# Fitting an antibody to a ribosome hibernation factor

The target is ribosome hibernation promoting factor from Pelagicoccus: MNRIIISCNHFEITDSIKSFVHMKFRRLFHHYEDMIRIRVELTLDSGKASEKRFQARALIELRGPDIVANAESENAYAALDAIFDKAERQLRHRVRLARHKRERVIHRLRRSARMPRAFRQLLPA

The starting binder is an antibody Fv: VH: QVQLVQSGAEVKKPGASVKLSCKASGYEFTYFGLHWVRQAPGQSLEWLGWIDPEDGKTQYSQKFQDRVTITRDTSARTSYMELSSLRSGDTAVYFCARMEYLPDSKESGYWGKGTLVTVSS VL: DIQMTQSPDSLAVSLGERATINCKSSQSLYSYLFGGYALAWYQQKPGQPPKVLIYWASKRASGVPDRFSASGSGTDFTLTISSLQAADVAVYYCHQSLQKPLTFGQGTKVEIK

The two are predicted to dock like this:
């Protein structure tokens, strides 16, 4: 099942763009197990200045809140690189926050290790 | 570790058909298109067609469109090229290739070793 | 269809000297999707499949020595080997990927003088 969905507006998707998106964005699945799906949208807007001609959007569907990244650029690859970098940074931040929160829970549980013996047997080492 | 493993050499008579195979490994088969390209002895490279393994969509060279059929089997990670109504001018090495030009050159150009097809009476 | 024409058809160069190959397309190879020119250079040795040297007109592929360089725009492109080595004896092809059918130049055979 393809968990990376690609759409192009106002131009026909090419093999190279499909390959690039798959190769680049598949790496995100390796870093975050709660990821459900990635949607990548690329739009050509010939009415804008050349540096904003391509607009890219990534929607990272997670079990928790989704991540959205947007960027504009003069060419398709640059726009896709930009949304990948933004999405990866947001995912890395999300993982770091989850780890920090888990560490505080473990710390709190260790402080409560002075509770009755039966309850302590449920605590991690 | 990307590999395109092609079927063995073929000898055919004029008027026959040939079906060549190209088995892919070391990457996600449906992420990249496959091209078929031939090279007659002492000649340049000649593009035959292309297939998108995801949906099986094809495009063929106008010169060959009446005689060439490109297919794939996604479970076998294999593309097939069939050329019918063979003639002596079809004697060539037939390559399958992944010819995407990505910004990271680690993913650029992978070619099979080619399959020699000889057409003679 | 986009025609690709190389010159010369063959080239003999002394070891250590510069080899220059030209390629002309019948129409511009500019792609606004890539922000550049859809032109690649291939090297092919006897009995081997082609090997990509240059893509997007000027970008060197991974593992390709820096003595290989390329330039060009529009319809005119050049491959340069700054100091020819024995390992560079091969046939070189230019190739456009702007539109199907994909097309190749007729090839340039590079030999040691």

None of these binders has been made or tested, so every structure and binding effect is a prediction. Numbering runs sequentially along each chain, without an antibody numbering scheme.

The site centers on the target helix that carries D15 through R26. VH meets its charged residues D15, K18 and R26, along with S19, F20, H22 and M23. VL covers a neighboring, largely hydrophobic patch of target F11, I17, L44, F54, A76 and Y77.

## The edge of the site at target D15

The first edit is VH H35D, in CDR-H1, where the histidine only grazes target D15. After this edit, the binder is predicted to hold the target more loosely than the starting design does, so histidine stays. The variant cannot be placed reliably on the target, but repulsion is a plausible cause: it adds a negative charge near target D15, which already has VH E100 close by.

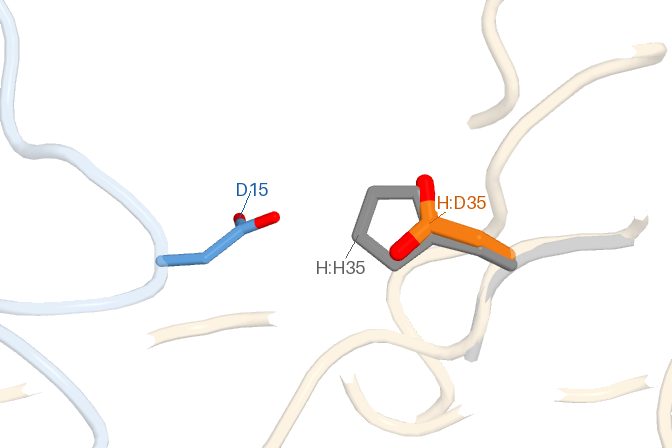
VH H35D is laid onto the starting pose beside target D15, with the old side chain gray, the new one orange and the target blue. Only one of the repeated predictions is pictured each time, with dashes for its possible hydrogen bonds; the text goes by what most predictions agree on, which may be fewer bonds.

## CDR-L1 and the hydrophobic patch

VL L33M replaces a leucine that rests against target F11, I17 and F54 and shares a backbone hydrogen bond with target A76. The edit is expected to weaken the complex and is dropped. No dependable binding pose emerges. Methionine is also hydrophobic, so its extra length and flexibility may be the problem.

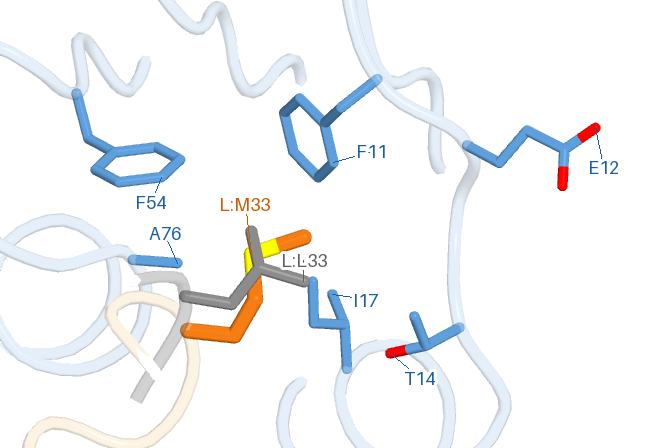
VL L33M is shown with target F11, I17, F54 and A76.

Next door, VL Y32I changes a tyrosine lying against target L44 and F54. In the model, this edit favors binding, and the variant becomes the best design so far. Isoleucine keeps both partners and also touches target R53. A compact, branched side chain may sit more snugly here than a large ring with a polar tip.

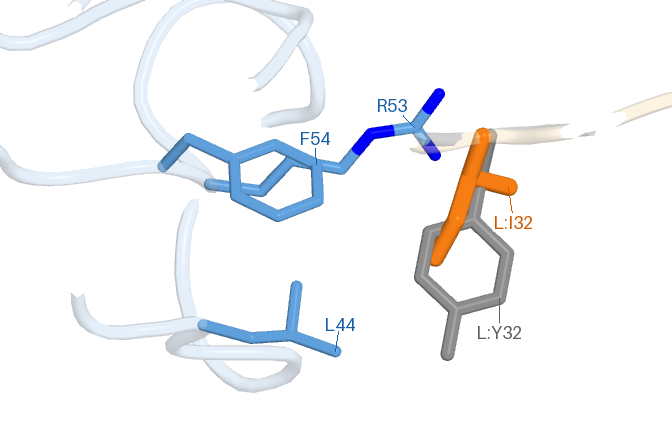
VL Y32I is shown with target L44, R53 and F54.

## Around target S16, I17 and Y77

VH Y101D alters a CDR-H3 tyrosine that makes only glancing contact with target S16. Taken alone, this edit is predicted to leave binding less tight than in the best design so far, and tyrosine stays. The variant's pose is uncertain. Another acid near target D15 may be unwelcome, or the ring may help support its own loop.

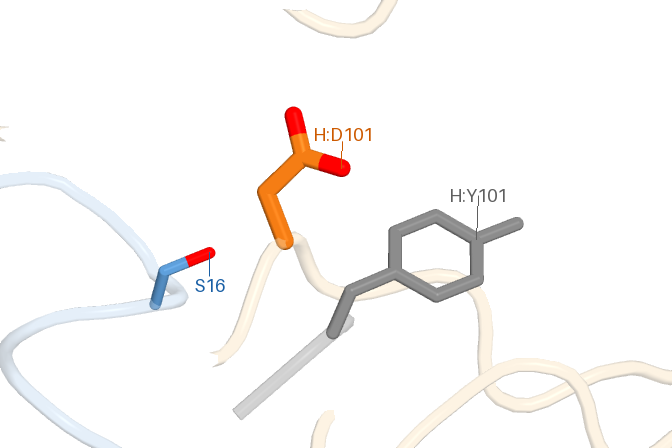
VH Y101D is shown beside target S16.

VL L33M comes up again, now alongside VL I32. Here the leucine touches target F11, I17, F54 and A76, and keeps its backbone bond to A76. The predicted effect on binding: strongly unfavorable. The edit is discarded, again without a trustworthy pose. Changing the neighbor apparently does nothing to accommodate a longer, floppier side chain.

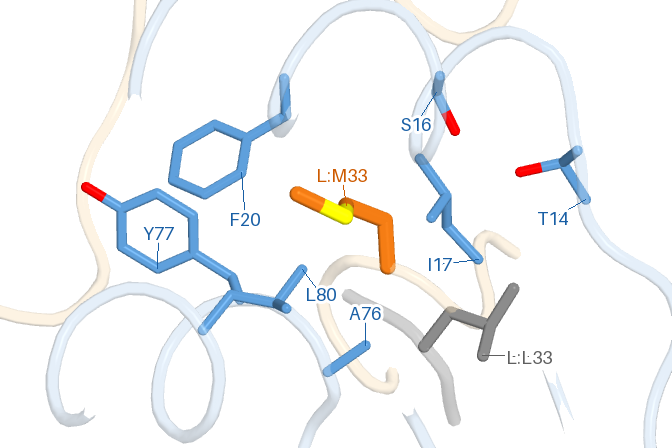
VL L33M is shown among target residues including I17, F20, A76 and Y77.

VL F34S removes a ring that leans on target S16 and Y77. After this edit, the modelled binder holds the target more tightly than the best design so far, so serine is carried forward.

Serine still touches target Y77, and the surrounding contacts shift. VL Y30 gains a hydrogen bond to target R53, VL L33 reaches target T14, and VL W56 settles against target Y77. Packing is lost between VH L102 and target S19, and between VL L33 and target A76. Removing the bulky ring probably lets the loop seat itself differently.

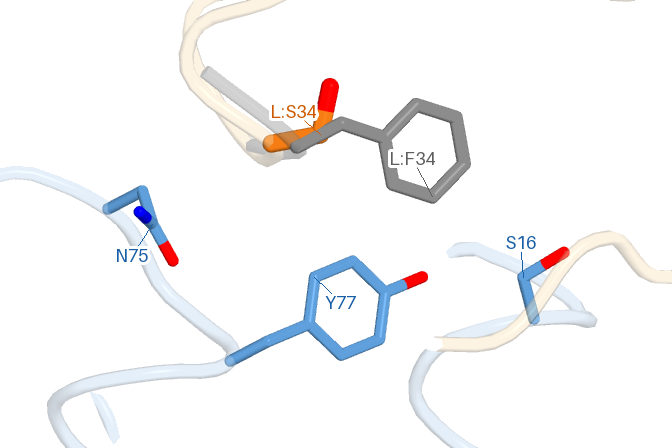
VL F34S is shown with target S16, N75 and Y77.

VL L33P replaces the leucine that now contacts target F11, T14, I17 and F54 and bonds to the A76 backbone. This edit is expected to strengthen the complex, and it joins the best design so far.

Proline keeps target F11, I17 and the backbone bond. Having no amide hydrogen, it can take part in that bond only through its carbonyl. It gives up target T14 and F54, while VL I32 leaves target R53 and VH W50 loses its hydrogen bond to target D15. The contacts therefore do not explain the gain. Proline may hold the loop in a shape ready to bind, which would also fit flexible methionine's poor showing.

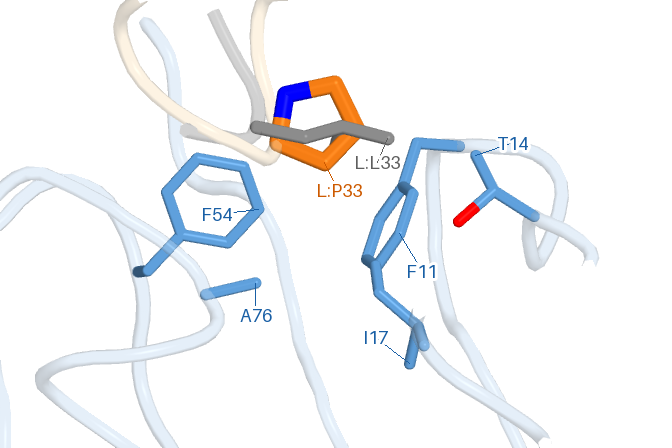
VL L33P is shown with target F11, T14, I17, F54 and A76.

## The VH loops along the helix

VH P103I swaps out a CDR-H3 proline nestled against target F20 and Y77. In the prediction, this edit heavily disfavors binding, and proline stays. There is no reliable pose to inspect. Isoleucine supplies plenty of hydrophobic surface, so the likely loss is proline's compact shape or its restraint on the backbone.

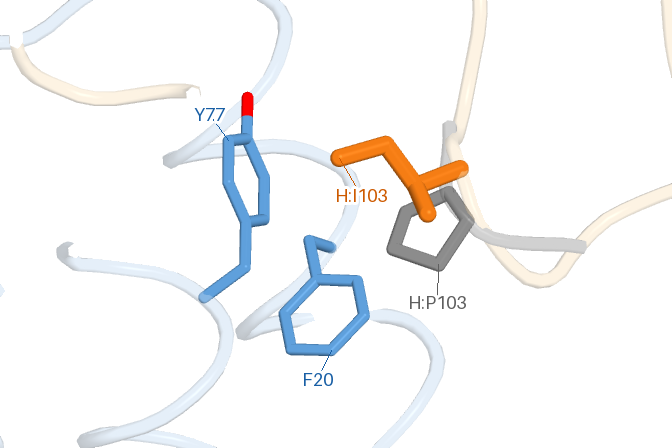
VH P103I is shown with target F20 and Y77.

VH F32M changes a CDR-H1 ring that sits on target S19 and M23. On its own, the edit is expected to make binding less tight than in the best design so far, and it is dropped. Methionine reaches the same residues, but VH E28 loses both its packing and its salt bridge with target R26. The rigid ring may brace CDR-H1 in a way that methionine cannot.

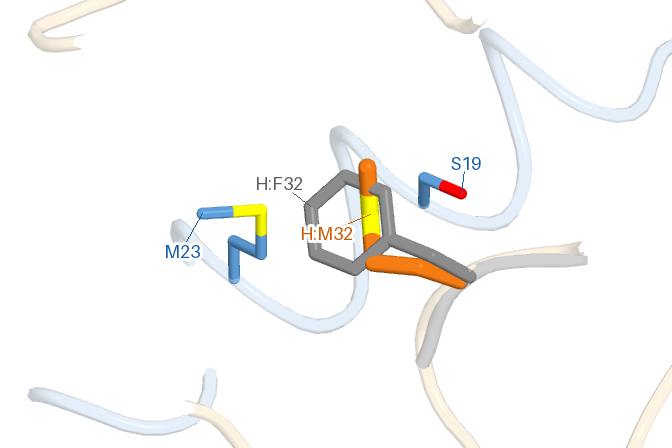
VH F32M is shown with target S19 and M23.

VH D52W, in CDR-H2, replaces an aspartate that forms a salt bridge with target K18. The computed effect on binding: favorable. This variant becomes the best design so far.

Tryptophan lies against target D15 and K18, and VH W50 regains its hydrogen bond to target D15. Target K18 loses its salt bridges to both VH position 52 and VH E54. Exposed ion pairs often contribute little because water competes for them, so a broad ring covering the lysine's hydrocarbon stem may be worth more.

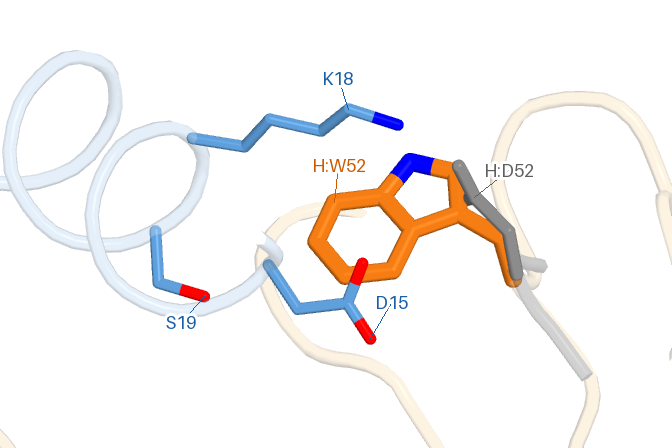
VH D52W is shown with target D15, K18 and S19.

VH Y31F takes the hydroxyl off a tyrosine that rests on target H22, M23 and R26 and makes a backbone hydrogen bond to target S19. After the edit, the predicted hold is about as tight as that of the best design so far, which keeps its tyrosine. Phenylalanine preserves all these contacts, suggesting that the ring and backbone do the work.

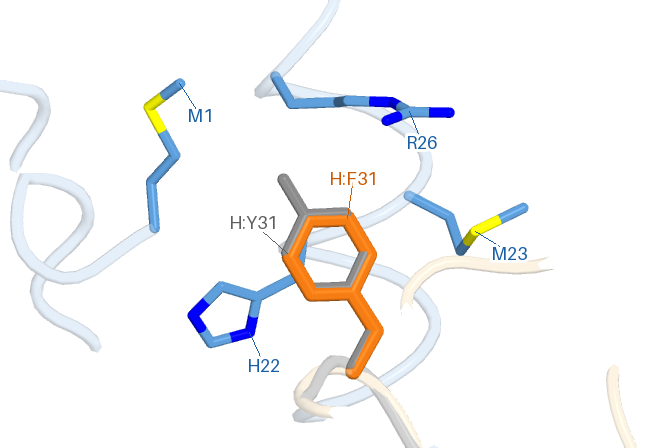
VH Y31F is shown with target H22, M23 and R26.

## CDR-L1 beside target Y77 and R53

VL S34T adds a methyl group to the serine touching target Y77. This is expected to leave the strength of the complex about unchanged, so serine stays. Threonine only brushes target N75 and Y77, and its extra carbon seems to find little to grip.

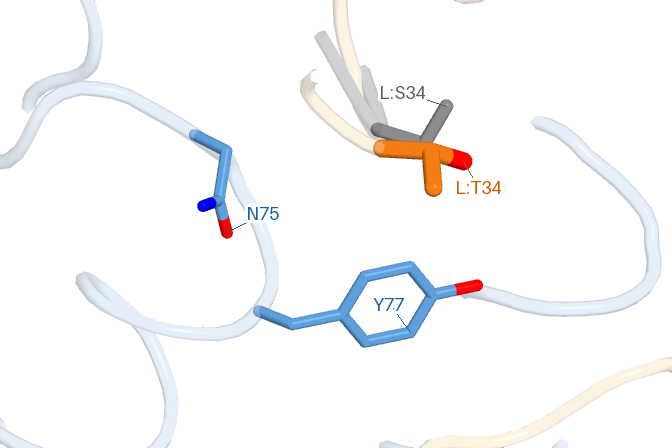
VL S34T is shown with target N75 and Y77.

VL S34I puts a larger, nonpolar side chain in place of that same serine against target Y77. Its predicted influence on binding is neutral, and it is not kept. Isoleucine also just skims target N75 and Y77, so the earlier gain here probably owes more to removing phenylalanine than to adding a hydroxyl. The salt bridge from VH E28 to target R26 disappears too, suggesting that this pair alone matters little.

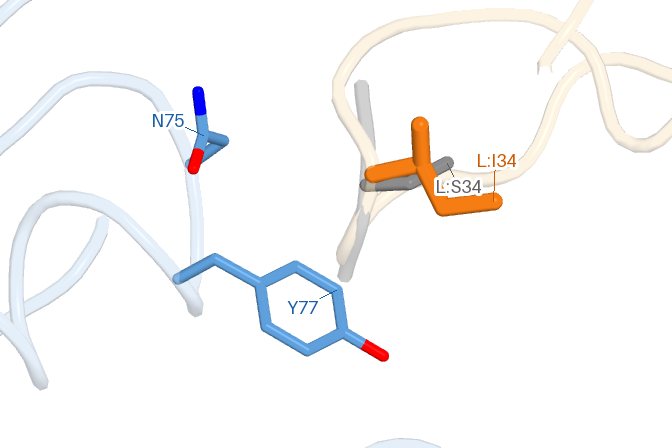
VL S34I is shown with target N75 and Y77.

VL Y30F removes the hydroxyl from a tyrosine that hydrogen-bonds to target R53. Taken alone, the variant may well bind as tightly as the best design so far, according to the prediction, and tyrosine is retained. Phenylalanine makes no lasting contact with the target. The lost bond may be one that water easily replaces.

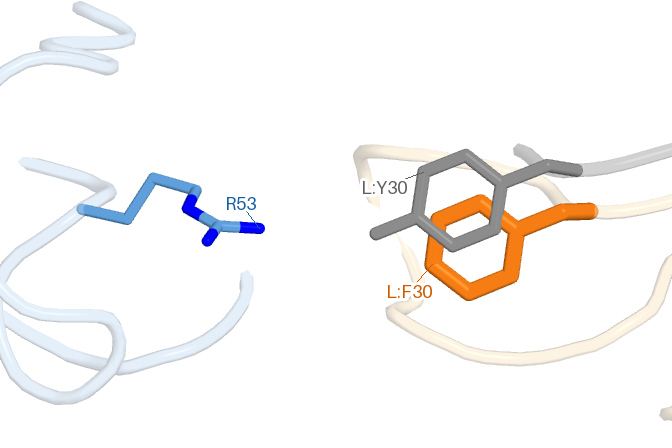
VL Y30F is shown beside target R53.

## The whole interface

The best design overall carries VL Y32I, VL L33P, VL F34S and VH D52W. It is predicted to bind far better than the starting design, and its interface is modelled with confidence.

Its sequence is: VH: QVQLVQSGAEVKKPGASVKLSCKASGYEFTYFGLHWVRQAPGQSLEWLGWIWPEDGKTQYSQKFQDRVTITRDTSARTSYMELSSLRSGDTAVYFCARMEYLPDSKESGYWGKGTLVTVSS VL: DIQMTQSPDSLAVSLGERATINCKSSQSLYSIPSGGYALAWYQQKPGQPPKVLIYWASKRASGVPDRFSASGSGTDFTLTISSLQAADVAVYYCHQSLQKPLTFGQGTKVEIK

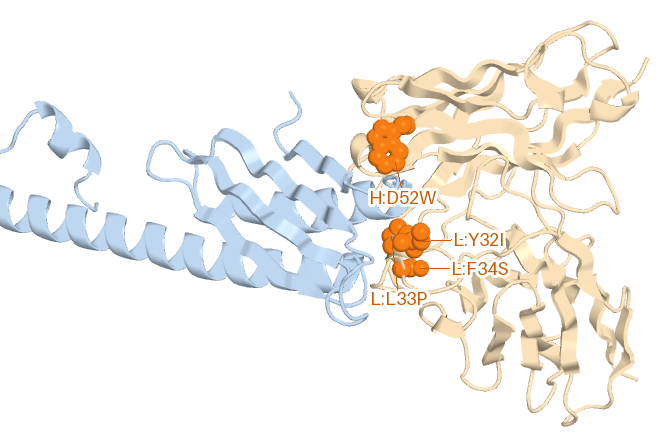
The final complex is shown with the target pale blue, the binder pale orange and the side chains that differ from the start as orange spheres.

At the target's hydrophobic patch, the predictions favor a compact CDR-L1. That means isoleucine at VL 32 against target L44 and F54, and proline at VL 33 against target F11 and I17, with its backbone bond to A76. Serine, threonine and isoleucine serve about equally at VL 34, while VL W56 covers target Y77.

Along the helix, they favor rings: tyrosine or phenylalanine at VH 31, phenylalanine at VH 32, tryptophan at VH 52 over target D15 and K18, and proline at VH 103 against target F20 and Y77. VH W50 and VL K100 give target D15 its polar partners, and VH L102 lies along the helix, though no variant probes these positions.

The predictions argue against aspartate at VH 35 or 101, methionine at VL 33 or VH 32, isoleucine at VH 103, and phenylalanine at VL 34. Overall, they favor well-fitting, fairly rigid side chains over keeping every salt bridge and hydrogen bond.